The target is a helix-turn-helix transcriptional regulator from Actinomycetes.

Target sequence: MLANIGRAITGVVPSVQDRLARSAAELVATLAADCASRLVADARPATQSLFDRITDSIESTLGDPDLGPQAIADQNGVSLRYLHQLFQRQGTTVGRWIRSRRLDAARRELARPDALRREVSAVAARWGFTSASHFSRAFRETYGISPVQWRTQARAAAHSEQGHGA

Starting minibinder sequence: PDYVAFFDGADLDDLDEVYRRYWRLSRWYYREYGDLNLEMEDAFLSYVKAGDVAGFLRYLARQ

The predicted pose of the binder on its target:
Amino acid sequence: MLANIGRAITGVVPSVQDRLARSAAELVATLAADCASRLVADARPATQSLFDRITDSIESTLGDPDLGPQAIADQNGVSLRYLHQLFQRQGTTVGRWIRSRRLDAARRELARPDALRREVSAVAARWGFTSASHFSRAFRETYGISPVQWRTQARAAAHSEQGHGA
Amino acid sequence: PDYVAFFDGADLDDLDEVYRRYWRLSRWYYREYGDLNLEMEDAFLSYVKAGDVAGFLRYLARQ
């Protein structure tokens, strides 16, 4: 869908190209949300409430480089084995969840209007990545472009949006 | 790096100890390489679910 839409209308006026770039970013965000939604939808009600508390706890501590399964288990009163089983029932792992959430937080920060004055390495460190090279590789593997390219695209889209609204 | 060494002297039938040893390895890996090893995590959970901790140690020896 996305690739076909982009190829079909690459030669159109700049305002349409900007809407397509925004639509592509929204599709990536929608796919990420859909993956998270499917993980949540498969849980039983009581297990789902606990999973939501744990993932909320993870969200609030993403920037801590010491975030890990033991700290999460302790904070939420569960054993390490139960914690991993809980994430397996959701079709993922604790580590995969943490990395995904850190990358998404960094991606959102890099897209903010004031982010162009911030070093990519500083954003990576803020969200718990202790190696800028590993961050860039993981980001590219996940989103298909480098963090620098993403920041540049987000700024260009913001400039074009000034003339077209929301 | 010698990942198997994290399990030296461990009672492999004690799953609580096995999880603690794996967590030490995972944390060390994160501090050493600046990222999580998701393939190793997948392997650990798969082998432990199958009741095959020894199989996981053989997996580590190949890494």
């Amino acid at each position: 869908m996305l690739a076909n839409i982009g190829r079909a209308i690459t030669g159109v006026v700049p305002s349409v190209q900007d809407r397509l770039a925004r639509s592509a970013a929204e599709l990536v965000a929608t796919l990420a949300a859909d993956c998270a939604s499917r993980l949540v939808a498969d849980a039983r009600p009581a297990t789902q409430s606990l999973f939501d508390r744990i993932t909320d706890s993870i969200e609030s501590t993403l920037g801590d480089p010491d975030l890990g399964p033991q700290a999460i288990a302790d904070q939420n009163g569960v054993s390490l084995r139960y914690l991993h089983q809980l994430f397996q029932r959701q079709g993922t792992t604790v580590g995969r969840w943490i990395r995904s959430r850190r990358l998404d937080a960094a991606r959102r920060e890099l897209a903010r209007p004031d982010a162009l004055r911030r070093e990519v390495s500083a954003v990576a460190a803020r969200w718990g990545f202790t190696s800028a090279s590993h961050f860039s590789r993981a980001f590219r593997e996940t989103y298909g472009i480098s963090p620098v390219q993403w920041r540049t695209q987000a700024r260009a889209a913001a400039h074009s949006e000034q003339g077209h609204g929301a | 790096p010698d990942y198997v060494a994290f399990f030296d002297g461990a009672d492999l039938d004690d799953l609580d100890e096995v999880y603690r040893r794996y967590w030490r390895l995972s944390r060390w890996y994160y501090r050493e390489y600046g990222d999580l090893n998701l393939e190793m995590e997948d392997a650990f959970l798969s082998y432990v679910k199958a009741g095959d901790v020894a199989g996981f140690l053989r997996y580590l020896a190949r890494q």

All structures here are computer models of the binder with its target, and every binding outcome is predicted from them rather than measured.

## Round 1: Positions 15, 31 and 34

The first variant is L15R+R31N+G34Y. In the starting binder, L15 packs against target R81, R31 forms a salt bridge with target D66, and the loop residue G34 grazes target F129, T130, S131 and H134.

The variant is predicted to bind more weakly, and no reliable complex emerges. Any of the changes could be responsible: arginine brings a like charge toward R81, asparagine cannot form the salt bridge, and tyrosine may crowd the loop. The starting design remains the parent sequence, on which the next round builds.

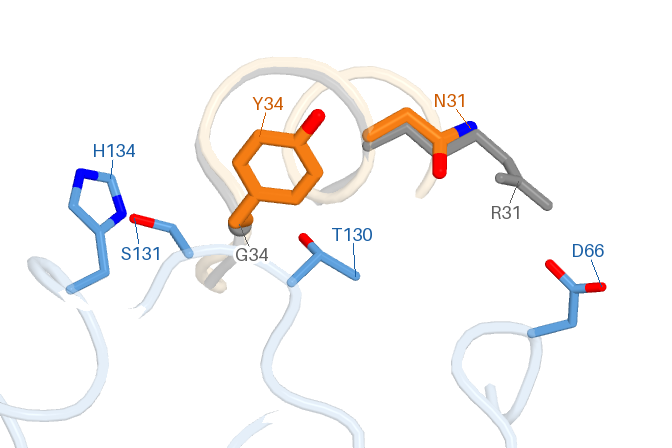
R31N and G34Y overlaid on the parent's pose near target D66, T130, S131 and H134, with old side chains gray, new ones orange and target residues blue. Dashes in these pictures mark polar contacts in a single prediction; the text follows the consensus of the predictions, so the two can differ.

## Round 2: Position 19

Y19R replaces a tyrosine in the binder's second helix that packs against target L80, R81 and H84.

This change is predicted to be harmful and is dropped. The model finds no convincing placement for the binder. The patch probably suits a broad, neutral ring better than a flexible positive side chain beside R81.

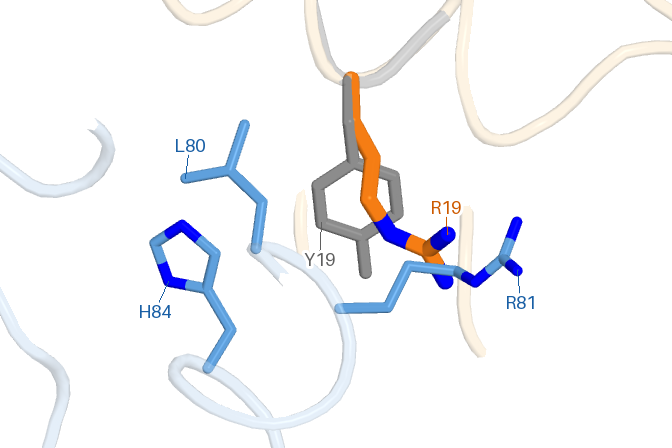
Y19R overlaid on the parent's pose, with target L80, R81 and H84.

## Round 3: Positions 3, 13, 27 and 32

Y3L+D13S+R27Q+E32R alters binder residues that have no consistent contact with the target.

The variant outperforms in silico and becomes the parent sequence. The new residues make no consistent contact either, and binder Y30 stops packing against target T130, so the contacts do not explain the gain.

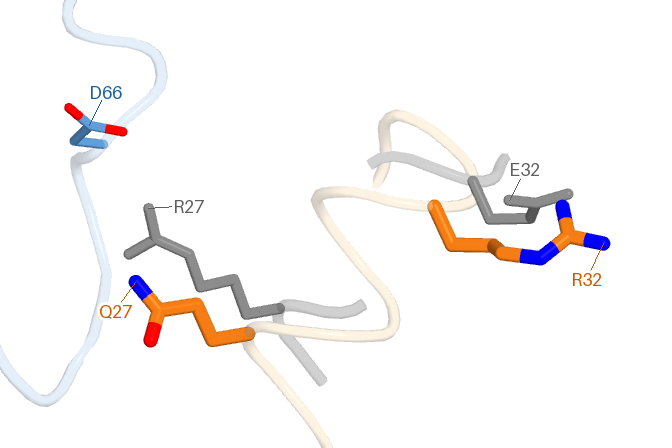
R27Q and E32R, with target D66.

## Round 4: Positions 23, 36, 38 and 59

Next comes W23S+L36N+L38P+Y59W. Binder W23 rests against target P69 and L80, L36 against G95 and I98, and L38 against G95, R96 and R99. Binder Y59 has no lasting contact.

This design is predicted to bind much more tightly, and the whole set is carried forward. S23 still touches target L80, N36 packs against target G95 and hydrogen-bonds to its backbone, and P38 lies against target R96. W59 stays off the interface. Smaller side chains may let the binder settle better, and proline may steady the start of the third helix, but no single change can be credited.

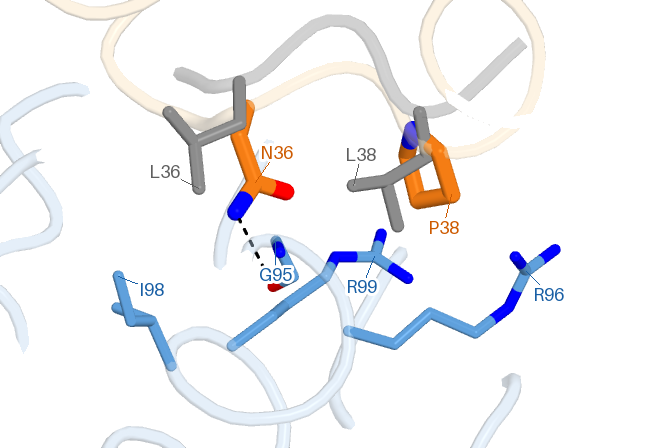
L36N and L38P, with target G95, R96, I98 and R99.

## Round 5: Positions 30, 35, 38 and 41

In Y30D+D35M+P38D+E41H, each replaced residue touches the target. Y30 packs on target P65 and hydrogen-bonds to the G128 backbone. D35 pairs with target R99 and rests on H134, while P38 meets R96. E41 packs on target T93 and hydrogen-bonds to it and to the G95 backbone.

The variant underperforms badly in silico and is discarded. D38 gains a salt bridge to target R96, and binder S23 a hydrogen bond to H84. However, D30 and M35 only skim the target, and H41 packs without hydrogen bonds. Binder D16 also loses its salt bridge to target R81, and L45 its packing on H84. The losses apparently outweigh the gains.

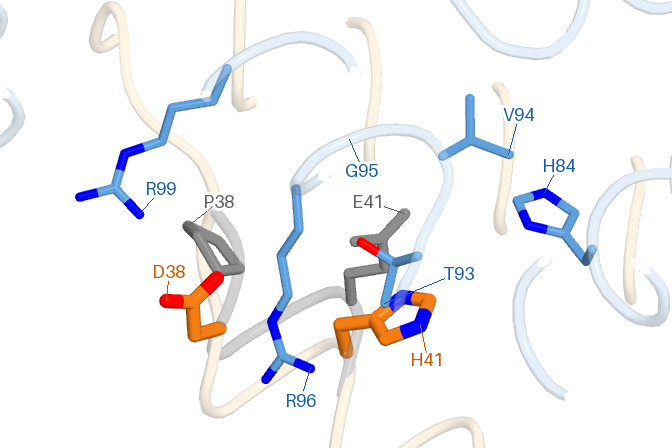
E41H and P38D, with target H84, T93, G95, R96 and R99.

## Round 6: Position 50

A50Q changes an alanine in the binder's third helix that makes no regular target contact.

It is predicted to be helpful and joins the parent sequence. Q50 makes no regular contact either. Elsewhere, the backbone of binder Y30 gains a hydrogen bond to target T130, while binder D35 loses its salt bridge to R99. Any benefit is presumably indirect.

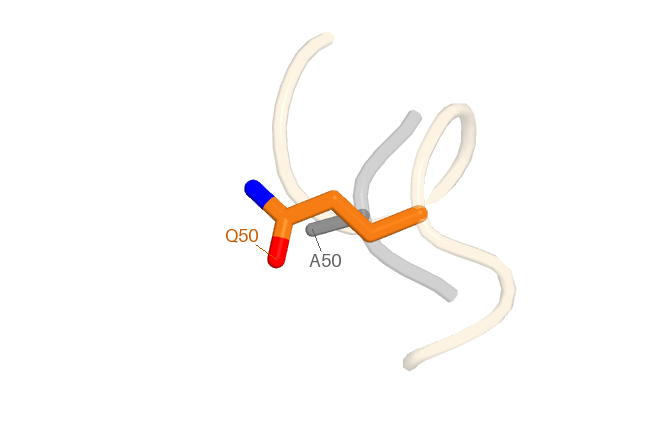
A50Q, with no target residue near enough to be drawn.

## Round 7: Positions 15, 30, 41 and 45

L15M+Y30L+E41L+L45F spans the binder's second and third helices. L15 packs on target R81, Y30 hydrogen-bonds to G128 and T130, E41 hydrogen-bonds to T93 and G95, and L45 lies against H84, Q88 and T93.

Predicted binding is much weaker, with no dependable complex, so the parent sequence stands. Leucine cannot supply the side-chain hydrogen bonds of tyrosine or glutamate, and phenylalanine may be too bulky at position 45. These effects cannot be separated here.

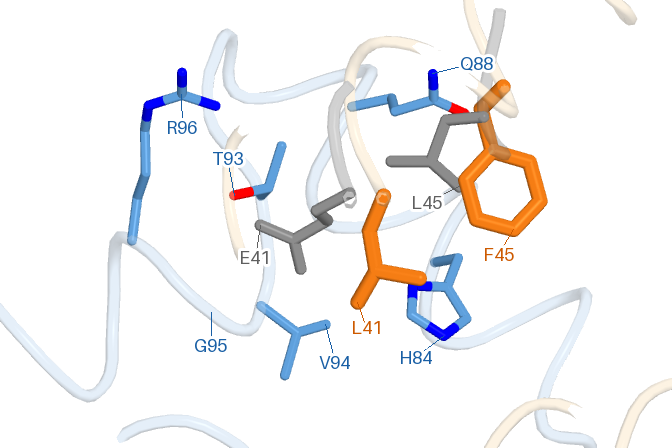
L45F and E41L overlaid on the parent's pose, with target H84, Q88, T93 and G95.

## Round 8: Positions 15, 30, 31 and 42

L15K+Y30L+R31Q+D42I again replaces binder L15, against target R81, and Y30, bonded to target G128 and T130. It also replaces R31 and D42, which form salt bridges with target D66 and R96, respectively.

The set is predicted to be very harmful and is rejected. No credible binding pose is found. Neutral residues cannot maintain those salt bridges, lysine may repel R81, and the missing tyrosine could matter as well.

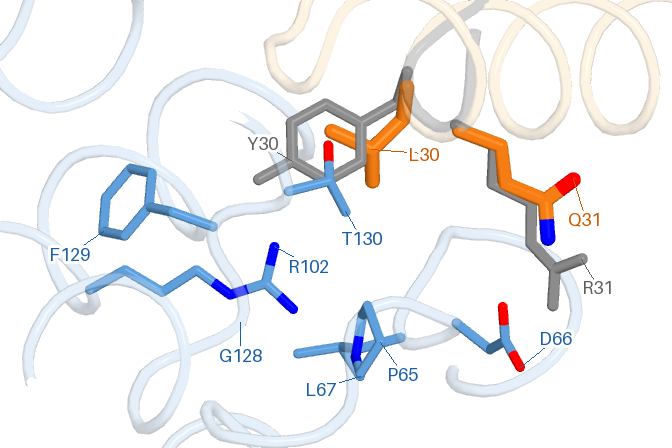
Y30L and R31Q overlaid on the parent's pose, with target P65, D66, R102, G128 and T130.

## Round 9: Positions 2, 22 and 28

D2R+Y22F+W28Y changes binder residues with no persistent hold on the target.

The variant is predicted to bind more tightly and becomes the parent sequence. Of the new residues, only F22 reaches the target, brushing H84. Binder Y30 gives up its hydrogen bonds to target G128 and T130 and packs against G68, P69 and I98, while binder R31 loses its salt bridge to D66. The ring's new, largely nonpolar setting may account for the gain, though which change brings it about is unknown.

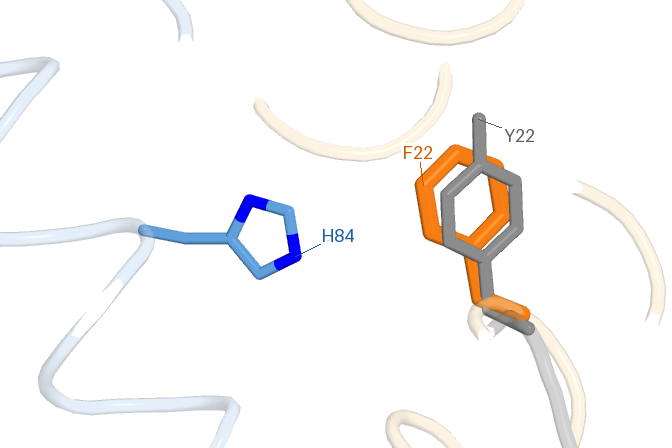
Y22F, with target H84.

## Round 10: Positions 30, 36, 38 and 59

The next variant is Y30H+N36T+P38D+W59Y. Binder Y30 packs on target G68, P69 and I98, N36 lightly touches G95 and R99, and P38 rests on R99. W59 is off the interface.

It underperforms by a wide margin in silico and is set aside. H30 hydrogen-bonds to target R102 and the P65 backbone, T36 packs on G95, and D38 forms salt bridges with R96 and R99. Binder Q27 and R31 also engage target D66. Yet the tyrosine's packing is gone, as are the hydrogen bonds of binder E41 and the backbone pairing of Y33 with target T130. The new polar contacts seem a poor exchange.

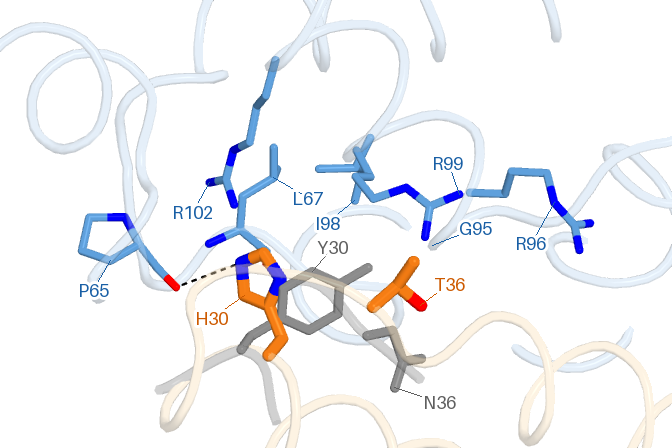
Y30H and N36T, with target P65, G95, I98, R99 and R102.

## Round 11: Positions 20, 22, 27 and 33

R20L+F22N+Q27Y+Y33L lies within the binder's second helix. R20 grazes target L80, F22 grazes H84, and Q27 skims the loop from P65 to P69. Y33 packs on target H134 and hydrogen-bonds to T130 through its backbone.

The design is predicted to bind far more weakly, yields no trustworthy pose and is not kept. Leucine may replace the ring against H134 poorly, or tyrosine at position 27 may crowd the target loop.

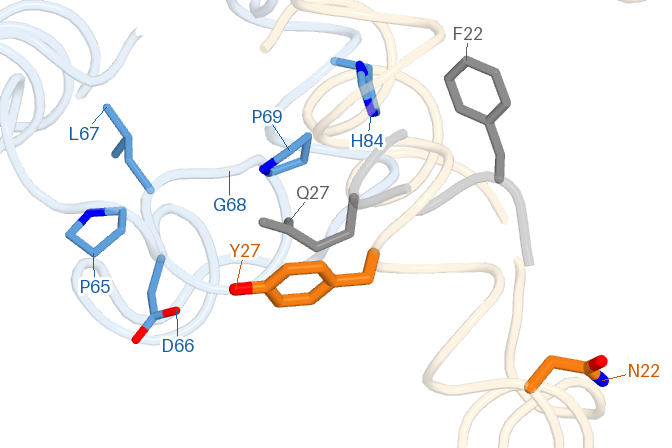
Q27Y and F22N overlaid on the parent's pose, with target P65 to P69 and H84.

## Round 12: Positions 23, 32, 38 and 45

In S23P+R32Y+P38I+L45A, the outgoing S23 packs on target L80, the R32 backbone hydrogen-bonds to T130, P38 meets R99, and L45 lies against H84 and Q88.

These changes are predicted to be strongly harmful, and the parent sequence is retained. The model cannot place the variant with confidence. A mid-helix proline at position 23 is a likely cause, since it interrupts backbone hydrogen bonding, and alanine probably leaves a gap at position 45.

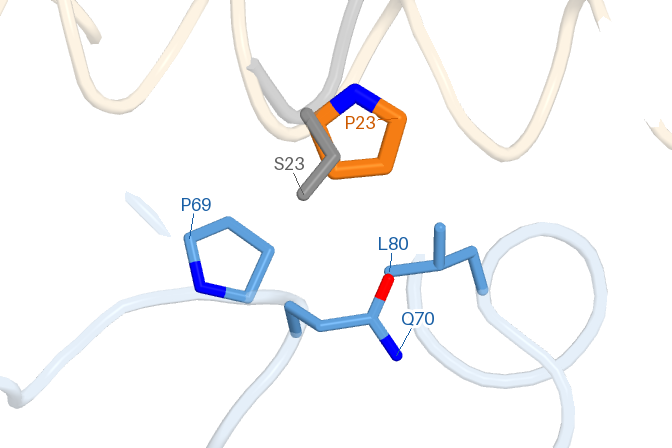
S23P overlaid on the parent's pose, with target P69, Q70 and L80.

## Round 13: Position 20

R20H replaces a binder arginine that makes only glancing contact with target L80.

The variant underperforms sharply in silico and is dropped. H20 brushes target Q70 and L80, and binder P38 no longer packs on R99. These small shifts do not explain so large a loss, although arginine's greater tendency to form a helix may contribute.

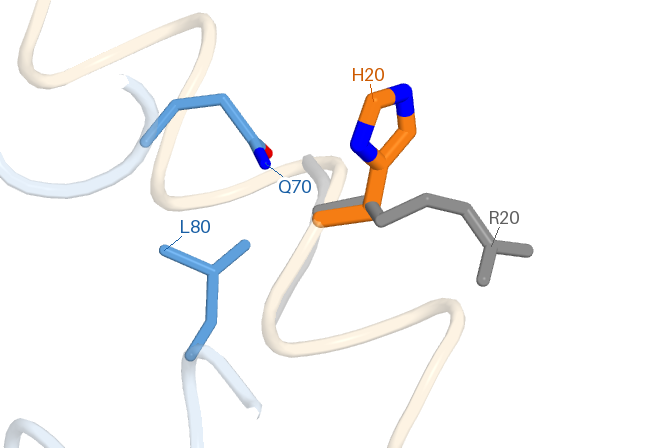
R20H, with target Q70 and L80.

## Round 14: Positions 3, 13 and 58

L3Y+S13D+R58E restores the starting residues at positions 3 and 13 and reverses a charge in the binder's fourth helix. None of the outgoing residues consistently touches the target.

Binding is predicted to be much weaker, so the changes are rejected. The new residues also stay off the interface. Binder R31 regains target D66 and L45 regains T93, but Y30 leaves I98, Y33 loses its backbone pairing with T130, and G34 loses a hydrogen bond to R102. A shift in the binder's fold or charge may be disturbing the interface from a distance.

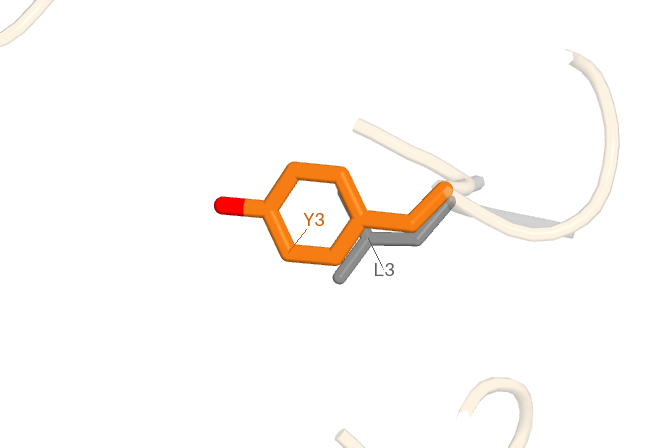
L3Y, with no target residue within drawing range.

## Round 15: Positions 5, 30, 38 and 58

A5E+Y30R+P38D+R58E combines changes at noncontacting positions 5 and 58 with replacement of Y30, against target G68, P69 and I98, and P38, against target R99.

The variant underperforms in silico and is not adopted. D38 again forms salt bridges with target R96 and R99, and binder R31 pairs with D66, but R30 only skims the surface. Backbone hydrogen bonds from binder residues 31 to 33 to target T130 are lost. Once more, added ion pairs appear not to make up for lost packing and backbone bonding.

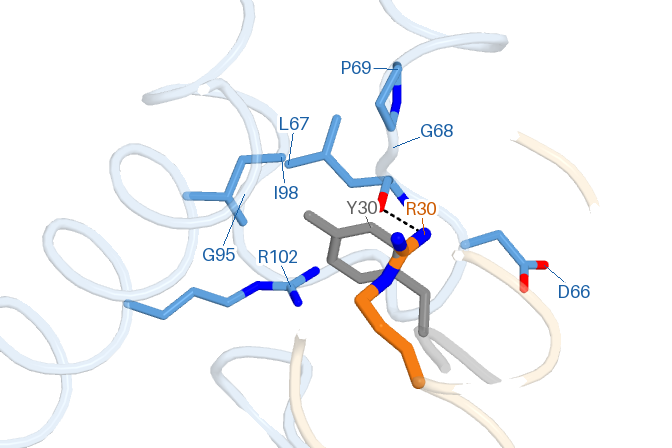
Y30R, with target D66, G68, P69, I98 and R102.

## Round 16: Position 30

Y30L is now tested alone, replacing the binder ring that packs against target G68, P69 and I98.

It is predicted to be highly harmful, leaves no reliable complex and is discarded. Hydrophobicity alone seems insufficient here, and the site probably needs tyrosine's size and flat shape. This change could also account for much of the loss in rounds 7 and 8, although their parent sequence differed.

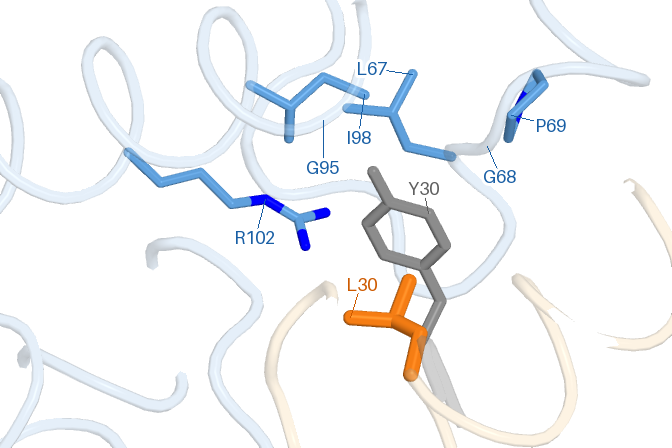
Y30L overlaid on the parent's pose, with target G68, P69, I98 and R102.

## Round 17: Position 42

D42E lengthens by one methylene group the binder side chain that forms a salt bridge with target R96.

The variant is predicted to bind much more weakly, and the parent sequence stays. E42 keeps the salt bridge, and binder E41 gains packing on target H84, so the contacts offer no explanation. The shorter aspartate may hold the ion pair in a better geometry.

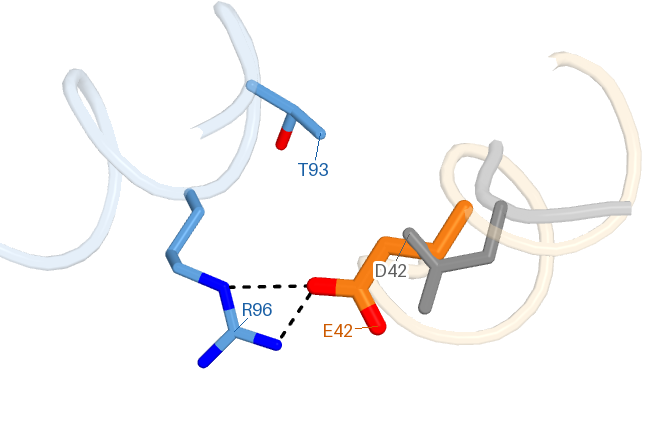
D42E, with target T93 and R96.

## What the predictions favor

The best design is the one from round 9, carrying the changes of rounds 3, 4, 6 and 9. It is predicted to bind much more tightly than the start, with a confidently modeled interface.

Final sequence: PRLVAFFDGADLSDLDEVYRRFSRLSQYYYRRYGDNNPEMEDAFLSYVKQGDVAGFLRWLARQ

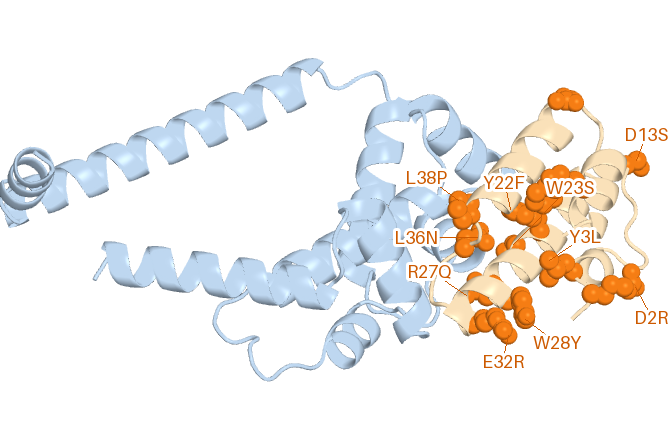
The final complex, with the target pale blue, the binder pale orange and side chains that differ from the start as orange spheres.

The binder's second and third helices and their connecting loop carry the modeled interface. The predictions favor tyrosine at position 19, against target L80, R81 and H84, and at position 30, against target G68, P69 and I98. Single substitutions support both choices. Leucines at positions 15 and 45 add packing on target R81 and on H84 and Q88, respectively, though neither was changed alone.

The target's arginines are met by short acidic side chains: binder D16 pairs with R81, D35 with R99, and D42 with R96, where even glutamate is disfavored. Binder E41 hydrogen-bonds to target T93 and the G95 backbone. The backbone of binder residues 31 to 34 bonds to target T130, with Y33 and D35 resting on H134. Serine, asparagine and proline at positions 23, 36 and 38 are favored as part of a set, and R20 is worth keeping despite its slight contact.

The predictions argue against removing either key tyrosine and, less directly, against positive charge near target R81 or proline within the second helix. They also discourage trading packing and hydrogen bonds for extra salt bridges: every variant with aspartate at position 38 gains ion pairs yet underperforms, though each also lacks Y30. Positions outside the interface deserve the same care, since changing them can move predicted binding in either direction.